# Mutations in a nanobody directed at a Mesorhizobium DUF4258 domain-containing protein

Target, the DUF4258 domain-containing protein from Mesorhizobium: MVRGCDWPKGQATEEIRAIARSDSLTISYKRHAIERIAERNIIMGDVLYVLKTGFVHMEPMETTRAAYKKYAMEGLCPNGGNRTLRVIVVPEKAAVFLKIVSVMWVDEVSTRAGTLNGEDDE

Starting nanobody (VHH): QVQLQESGGGLVQAGGSLRLSCAASGSLSSYLEVGWYRQAPGKEREFVAAINWLGGTAYADSVKGRFTISRDNAKNTVYLQMNSLKPEDTAVYYCAVAPLSAPLKFYWGQGTQVTVSS

The predicted pose of the binder on its target:
Amino acid sequence: MVRGCDWPKGQATEEIRAIARSDSLTISYKRHAIERIAERNIIMGDVLYVLKTGFVHMEPMETTRAAYKKYAMEGLCPNGGNRTLRVIVVPEKAAVFLKIVSVMWVDEVSTRAGTLNGEDDE
Amino acid sequence: QVQLQESGGGLVQAGGSLRLSCAASGSLSSYLEVGWYRQAPGKEREFVAAINWLGGTAYADSVKGRFTISRDNAKNTVYLQMNSLKPEDTAVYYCAVAPLSAPLKFYWGQGTQVTVSS
Repeated sequence: MVRGCDWPKGQATEEIRAIARSDSLTISYKRHAIERIAERNIIMGDVLYVLKTGFVHMEPMETTRAAYKKYAMEGLCPNGGNRTLRVIVVPEKAAVFLKIVSVMWVDEVSTRAGTLNGEDDE
Repeated sequence: QVQLQESGGGLVQAGGSLRLSCAASGSLSSYLEVGWYRQAPGKEREFVAAINWLGGTAYADSVKGRFTISRDNAKNTVYLQMNSLKPEDTAVYYCAVAPLSAPLKFYWGQGTQVTVSS
């Protein structure tokens, strides 16, 4: 019934990379996402790198807006010390747009998964 | 409109020190991140150091313990104190800011040359 991007994970990898590499890219951030980036001393160049070169391995996640899905874009980054960075995004292909909802190191997820998810995304 | 002006580069002997400055035309408190990058001839531009609006810092492994990034919000200036310089640090150093607004892209200064002689 609703509109937005709804891709299976294999297609999502290529679609998100294409959006991230576009000269027309518009990115926004949830307030809590930028606070988390700063608290973890994650550099913005690495976030962008993962959006351009990463992979979607997990199934798409629901958002509070029925037409939109969240995708976990993951990868190594130049300054991540061999850690995998995960960037949670809500894409909108027609607008060449990515909304960064959350950013995390994958190796820290199990310790904090129940407290970081959902509640900080909205 | 963001204008960035680097200064403080030059020629220095190995083991010496330099302090780079990056003056911004707008308020530094409006940026998520201000950082330094460098590019040696024939190499890709690489990250050196960054400081975010919470005061958190990040450093490339190759410069940890030798370089210190700091900011002075009243002067809209970010500094890179470079100690124990090595010939491998020779590069053009660029100041960059990562703004909150779209489109997301770094704004870059013109660069300042640092040359470390052996």

All structures and effects described here are computational predictions for the binding interface, not measurements. Residues are numbered sequentially along each chain.

## E33Q + A98V + A102G

After E33Q + A98V + A102G, the binder is predicted to hold the target more loosely than the parent sequence, here the starting nanobody. In CDR1, Q33 keeps the glutamate's contacts with target I43 and M44 and adds a hydrogen bond to the backbone of target I42. In CDR3, V98 meets target M44 as alanine did, while G102 gives up a faint contact with target I27. Binder W53 also loses target E35. These small changes do not clearly explain the decline, and the mutant is set aside.

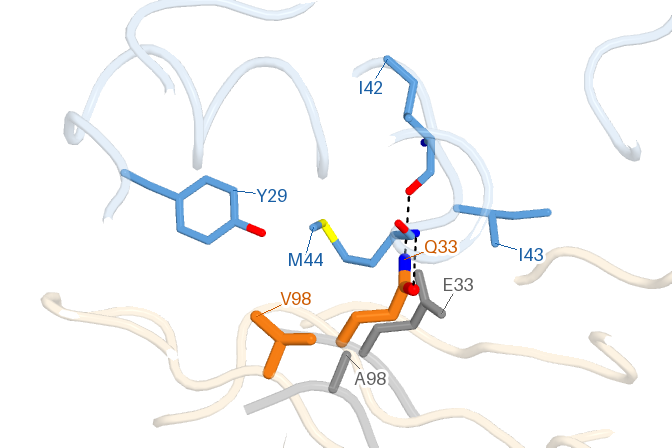
E33Q and A98V beside target Y29, I42, I43 and M44, with old side chains gray, new ones orange and target residues blue. Dashes in these pictures mark polar contacts in a single prediction; some don't hold up in repeat predictions, and the text doesn't count them.

## L32F + A98V + A102G

Following L32F + A98V + A102G, the target is expected to be bound better than by the parent sequence. L32 in CDR1 reached only target I34, whereas F32 spreads across I34, I37, A38 and M44, a hydrophobic patch suited to an aromatic ring. V98 stays against target M44, and G102 grazes target I27 and Y29. The previous mutant shares both CDR3 mutations, so the difference between the two lies in gaining F32, retaining E33, or both. This mutant becomes the parent sequence.

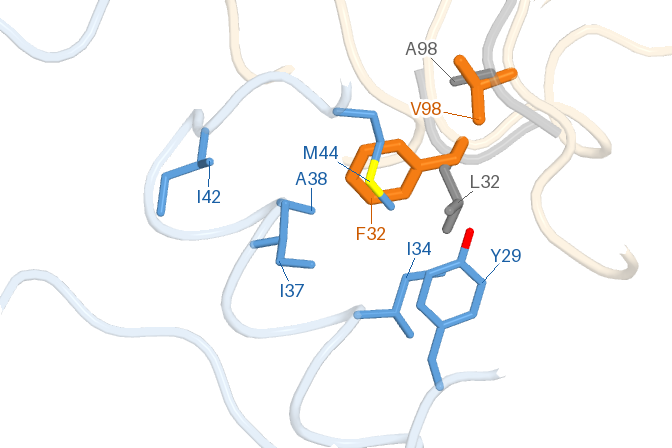
L32F and A98V with target Y29, I34, I37, A38, I42 and M44.

## F32L + N52R + L104Y

With F32L + N52R + L104Y, the binder is predicted to bind much less strongly. L32 picks up target Y29 but loses I37 and A38. In CDR2, R52 trades the asparagine's hydrogen bond to the backbone of target A38 for bonds to N41 and the I42 backbone. Y104 in CDR3 keeps target I27, M44 and L48, adding Y29 and a hydrogen bond to the M44 backbone. The new polar contacts apparently do not compensate for those lost around target A38, and the parent sequence is retained.

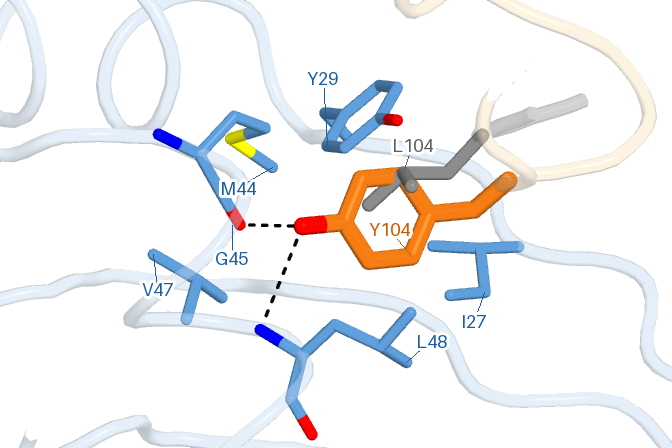
L104Y with target I27, Y29, M44, G45, V47 and L48.

## P103I

After P103I, the modelled binder holds the target more tightly than the parent sequence does. P103 in CDR3 only brushed target I27; I103 lies against T26 and S28 of the same strand. The backbones of binder S101 and G102 also gain hydrogen bonds to target Y29. Isoleucine favors an extended backbone and lacks proline's ring constraint, which probably helps the loop settle along the strand. P103I is carried forward.

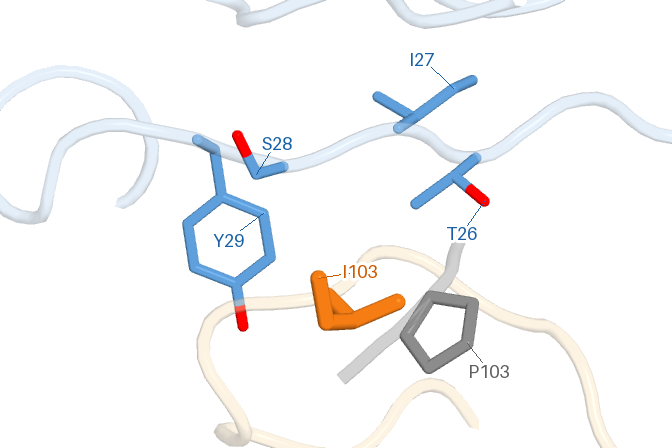
P103I with target T26, I27, S28 and Y29.

## F32L + L54V + L100I + G102V

Following F32L + L54V + L100I + G102V, predicted binding is worse than with the parent sequence. L32 reaches only target Y29 and I34, and the shorter V54 in CDR2 nearly loses target A38. I100 in CDR3 remains marginal, and V102 lacks the glycine's backbone hydrogen bond to target Y29. Binder E33 gains contact with target M44, while L104 loses target L48. Several losses could contribute, and none of the mutations is kept.

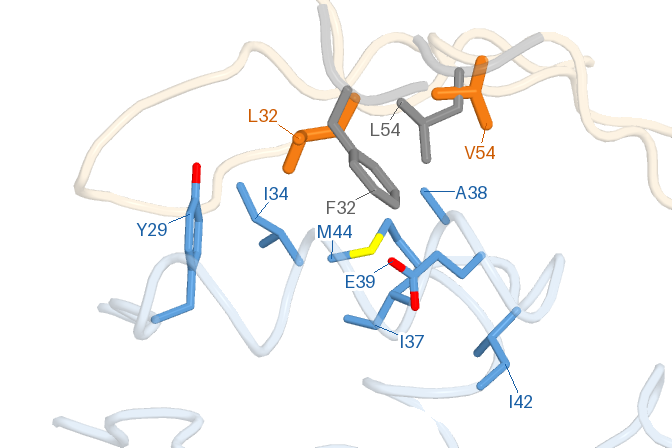
F32L and L54V with target Y29, I34, I37, A38, E39, I42 and M44.

## F32W + V98L + I103A + L104V

The F32W + V98L + I103A + L104V mutant is expected to bind much less strongly. The binder shifts on the target, with W32 meeting target Y29 and M44 but leaving I34, I37 and A38. L98 reaches target M44 and L48, but A103 loses the strand, and V104 keeps only target L48, without the leucine's backbone hydrogen bond to I27. Binder N52 also releases target A38. Contacts with both helix and strand are thus eroded, and the parent sequence stands.

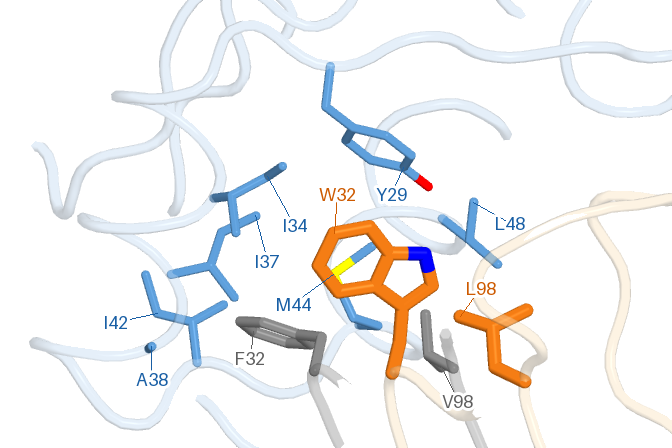
F32W and V98L with target Y29, I34, I37, A38, I42, M44 and L48.

## N52Y

After N52Y, the binder is predicted to grip the target more loosely than the parent sequence does. Y52 touches target A38 and N41 and hydrogen-bonds to the I42 backbone, but the asparagine's bond to the A38 backbone is gone. Binder E33 loses target I43, and L54 loses target A38. A compact polar side chain seems to suit this helix end better than a long one, and N52 is retained.

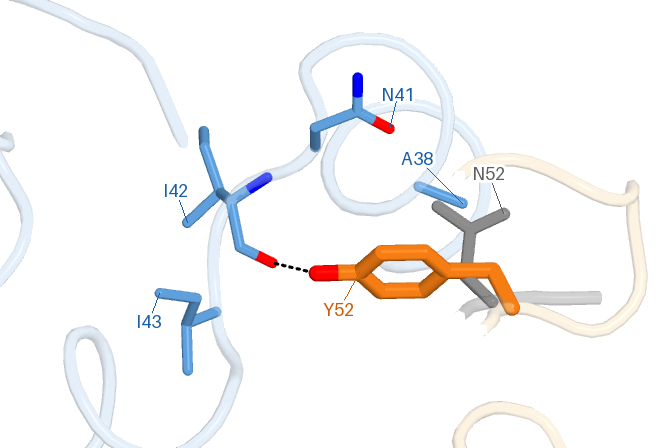
N52Y with target A38, N41, I42 and I43.

## G56L

Following G56L, the target is expected to be bound about as well as by the parent sequence. L56 in CDR2 rests against target N41, which glycine scarcely reached, and the backbone of binder T57 gains a hydrogen bond to that residue. Binder N52, however, fits less closely against target A38. These changes may cancel, and the mutation is not adopted.

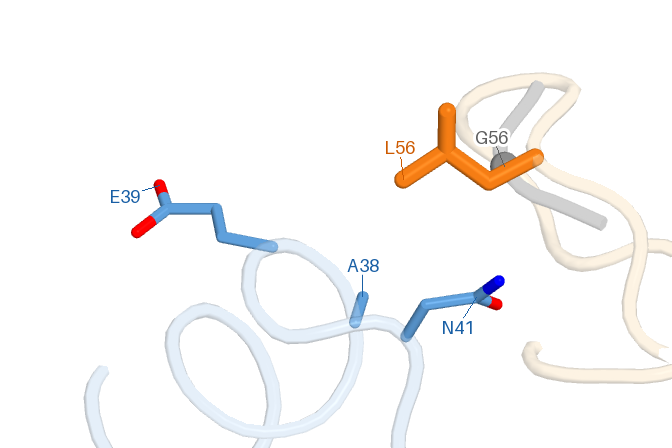
G56L with target A38, E39 and N41.

## P99A + G102V + L104F + F106L

With P99A + G102V + L104F + F106L, all in CDR3, predicted binding is much weaker. A99 and V102 make no lasting contact. F104 still meets target I27, M44 and L48 but lacks the backbone hydrogen bond to I27, and L106 only skims target L48, where phenylalanine covered both M44 and L48. Binder S101 and I103 also lose their hold on the strand. The loop appears to peel away from it, and the mutant is discarded.

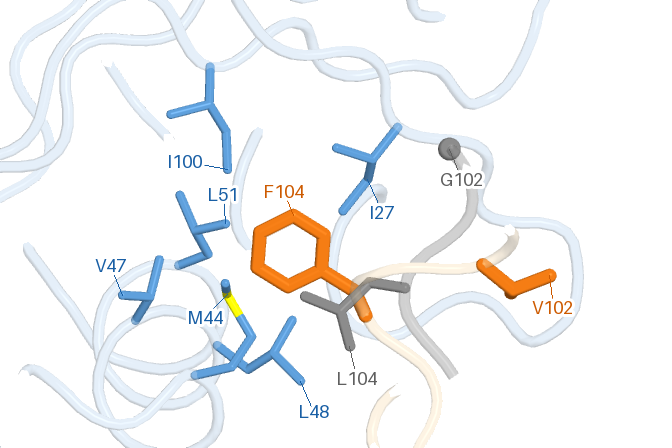
L104F and G102V with target I27, M44, V47, L48, L51 and I100, the old binder superimposed on the new pose.

## I103A

After I103A, the computed hold on the target is looser than that of the parent sequence. Alanine loses the contacts with target T26 and S28, and the backbone hydrogen bonds from binder S101 and G102 to target Y29 disappear too. Alanine has no ring constraint either, so the benefit of P103I probably depends on isoleucine's branched side chain as well as on removing proline. I103 stays.

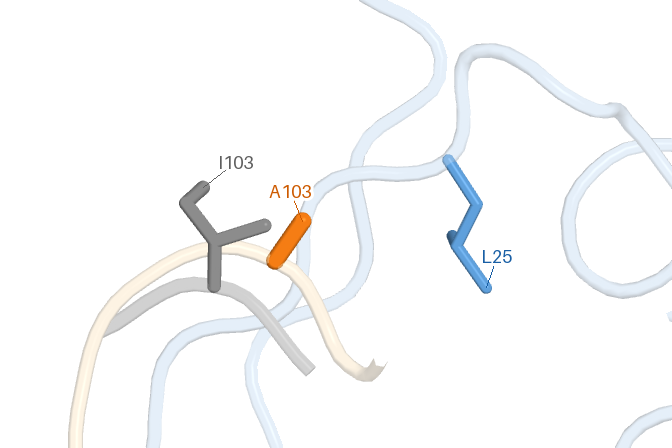
I103A with target L25, the old binder superimposed on the new pose.

## F32H + E33K + G102Y + L104F

Following F32H + E33K + G102Y + L104F, the target is predicted to be bound far worse than by the parent sequence. The complex cannot be modelled reliably, so the new contacts are unknown. The mutations put a more polar ring at the hydrophobic patch, reverse the charge of a residue that hydrogen-bonds to the backbone of target M44, and add bulk beside the target strand. Any of these could be responsible, and none is kept.

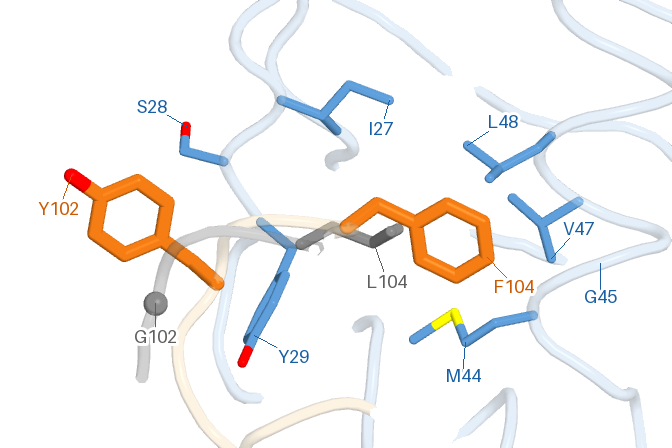
L104F and G102Y with target I27, S28, Y29, M44, G45, V47 and L48, the mutant superimposed on the parent pose.

## F32V + E33F + G56L

The F32V + E33F + G56L mutant is expected to bind much less strongly. Again, no dependable binding geometry emerges. G56L alone was roughly neutral, which points to the CDR1 pair: valine has less reach than phenylalanine, and F33 has no side-chain group to hydrogen-bond with the backbone of target M44. The parent sequence is unchanged.

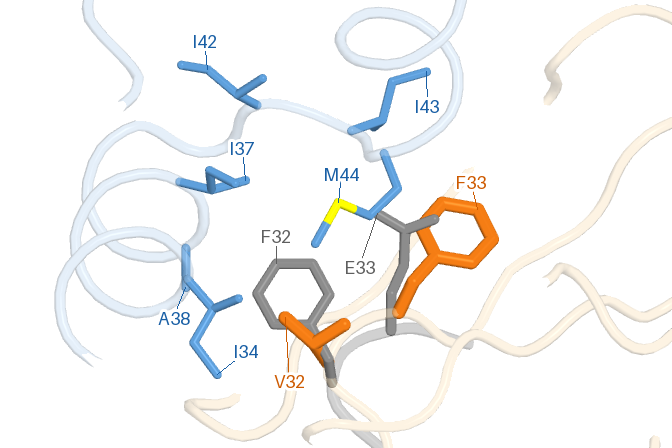
F32V and E33F with target I34, I37, A38, I42, I43 and M44, the mutant superimposed on the parent pose.

## G102A

After G102A, the binder is predicted to hold on more loosely than the parent sequence. A102 makes only glancing contact with target I27, S28 and Y29 and lacks the backbone hydrogen bond to Y29. Binder W53 also loses target E35. The bond may require a backbone conformation that alanine adopts less readily, and G102 is retained.

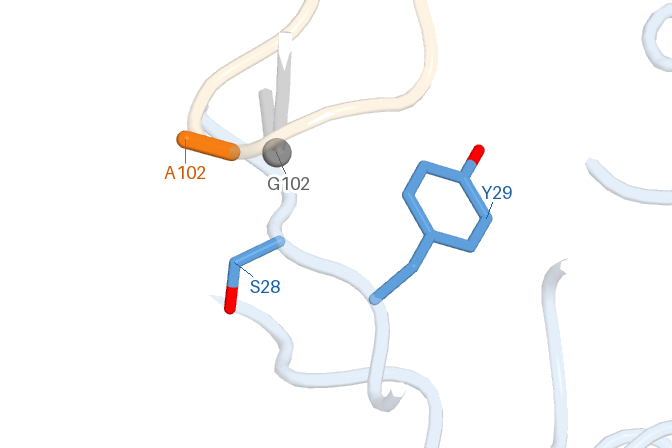
G102A with target S28 and Y29.

## F32S + G56Y + G102N

Following F32S + G56Y + G102N, modelled binding is about as good as with the parent sequence. S32 largely vacates the hydrophobic patch, while N102 forms a backbone hydrogen bond with target Y29. Y56 lies against target E39 and N41, binder T57 hydrogen-bonds to N41, and binder A58 reaches target I43. Binder S101 loses its bond to target Y29, and I103 loses target T26. The broader CDR2 contact may offset these losses, and F32 is evidently not indispensable in this combination. The mutant is not adopted.

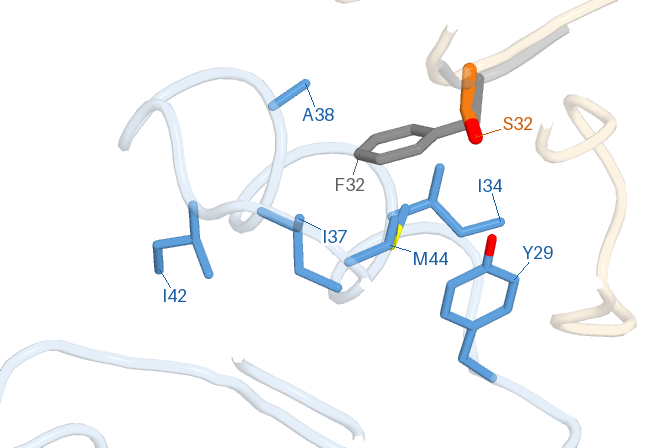
F32S with target Y29, I34, I37, A38, I42 and M44.

## G102N

With G102N alone, the binder is expected to bind just as strongly. N102 maintains a backbone hydrogen bond with target Y29, although binder I103 loses target T26. Asparagine, like glycine, tolerates backbone angles that are unfavorable for most residues, which could explain why both keep a bond that alanine and valine lose. The parent sequence keeps G102.

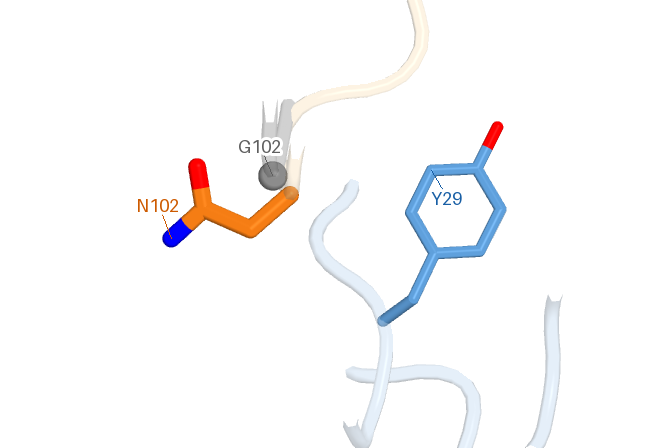
G102N with target Y29.

## T57Y

After T57Y, the binder is predicted to hold the target about as tightly as the parent sequence does. Both side chains at this CDR2 position make only fleeting contact with target N41. The ring appears to find no further surface to cover, and T57 remains.

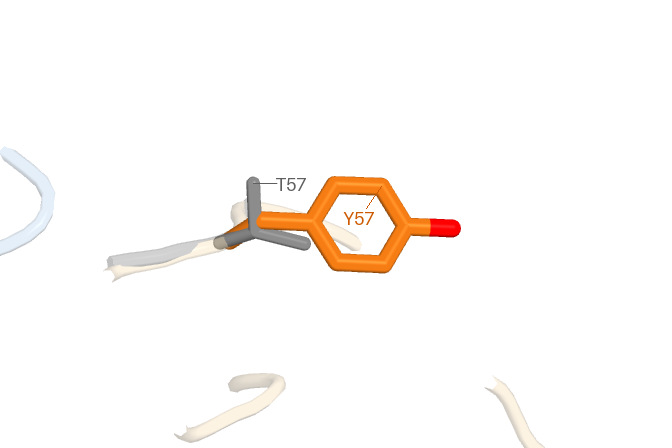
T57Y, with no target residue near enough to be drawn.

## L28I + V34T + W53Y + P99H

Following L28I + V34T + W53Y + P99H, the target is predicted to be bound better than by the parent sequence. Binder I28 and T34 in CDR1 and H99 in CDR3 make no sustained contact. Y53 in CDR2 keeps target A38 but gives up I34 and E35. Binder L100 now rests against target Y29, while I103 loses target S28 and L104 loses target L48. The contacts do not explain the gain, which might reflect loop conformation and cannot be assigned to one mutation. All four are carried forward.

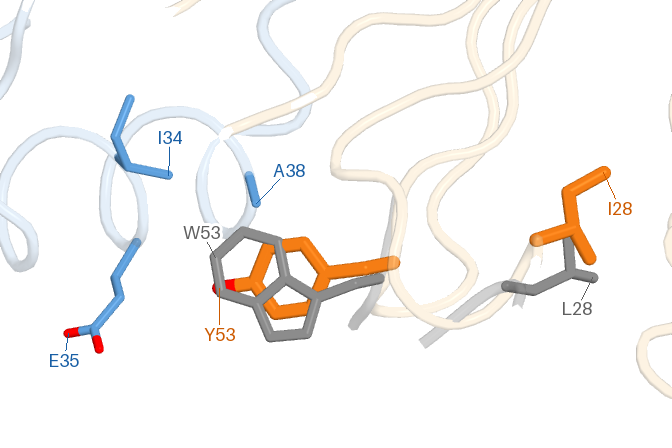
W53Y and L28I with target I34, E35 and A38.

## E33M + A50N + L104V

The E33M + A50N + L104V mutant is expected to bind much less strongly. M33 meets target I37 but loses I43 and the hydrogen bond to the M44 backbone, and neighboring binder F32 loses target I34, I37 and A38. N50 in CDR2 gains target I43, and V104 keeps the backbone bond to target I27 along with contacts to I27 and M44. The disruption thus appears to center on CDR1, and the parent sequence is retained.

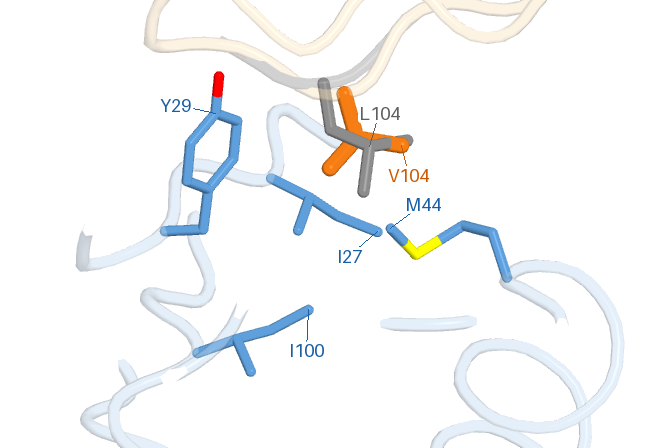
L104V with target I27, Y29, M44 and I100.

## F32I + L100F + G102H + L104S

After F32I + L100F + G102H + L104S, the modelled binder holds the target far more loosely than the parent sequence does. I32 keeps only target I34 and M44, and F100 loses target Y29 and merely grazes I34. H102 makes no lasting contact, while S104 loses target M44 and the backbone bond to I27. Binder S101 also loses its bond to target Y29. Hydrophobic coverage and strand pairing decline together, probably outweighing scattered gains elsewhere, and the mutant is set aside.

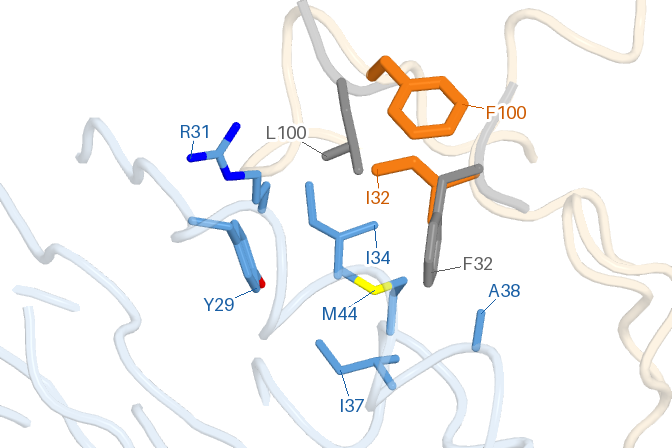
F32I and L100F with target Y29, R31, I34, I37, A38 and M44.

## Final design

The best design carries L28I + L32F + V34T + W53Y + A98V + P99H + A102G + P103I. It has a confidently modelled interface and is predicted to bind far better than the starting nanobody.

Final sequence: QVQLQESGGGLVQAGGSLRLSCAASGSISSYFETGWYRQAPGKEREFVAAINYLGGTAYADSVKGRFTISRDNAKNTVYLQMNSLKPEDTAVYYCAVVHLSGILKFYWGQGTQVTVSS

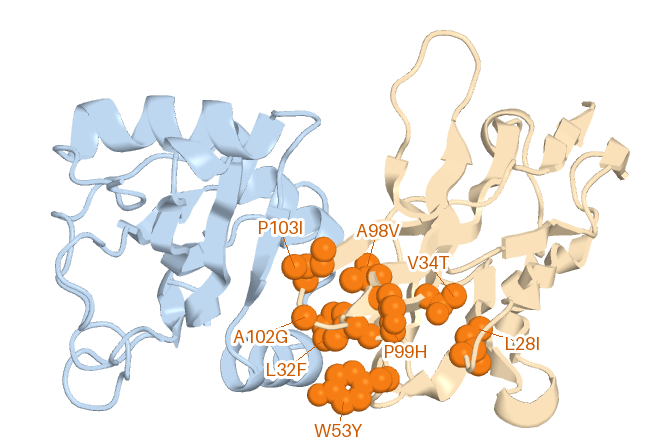
The final complex, with the target pale blue, the binder pale orange and side chains that differ from the start as orange spheres.

## What the predictions favor against this target

The predictions favor hydrophobic coverage of the target's helices combined with backbone hydrogen bonds to its strand. Binder F32 spans target I34, I37, A38 and M44, while V98, L104 and F106 also gather around M44, and framework F47 meets target I43 and N79. Binder Y53 and L54 cover target A38, and L100 lies against target Y29 and I34.

Along the strand, the preferred CDR3 has glycine or asparagine at 102, isoleucine at 103 and leucine at 104. In the final design, the backbones of binder S101 and G102 bond to target Y29, and that of L104 pairs with target I27. Binder E33 and N52 supply polar anchors to the backbones of target M44 and A38, respectively, whereas the larger side chains tried at 56 and 57 bring no net predicted gain.

The predictions argue against tyrosine at binder position 52, alanine at 102, and proline or alanine at 103. Every mutant replacing E33 or L104 is also predicted to bind worse, as are all but one of those replacing F32. Each of these carries other mutations, so the case for keeping those three residues is less direct.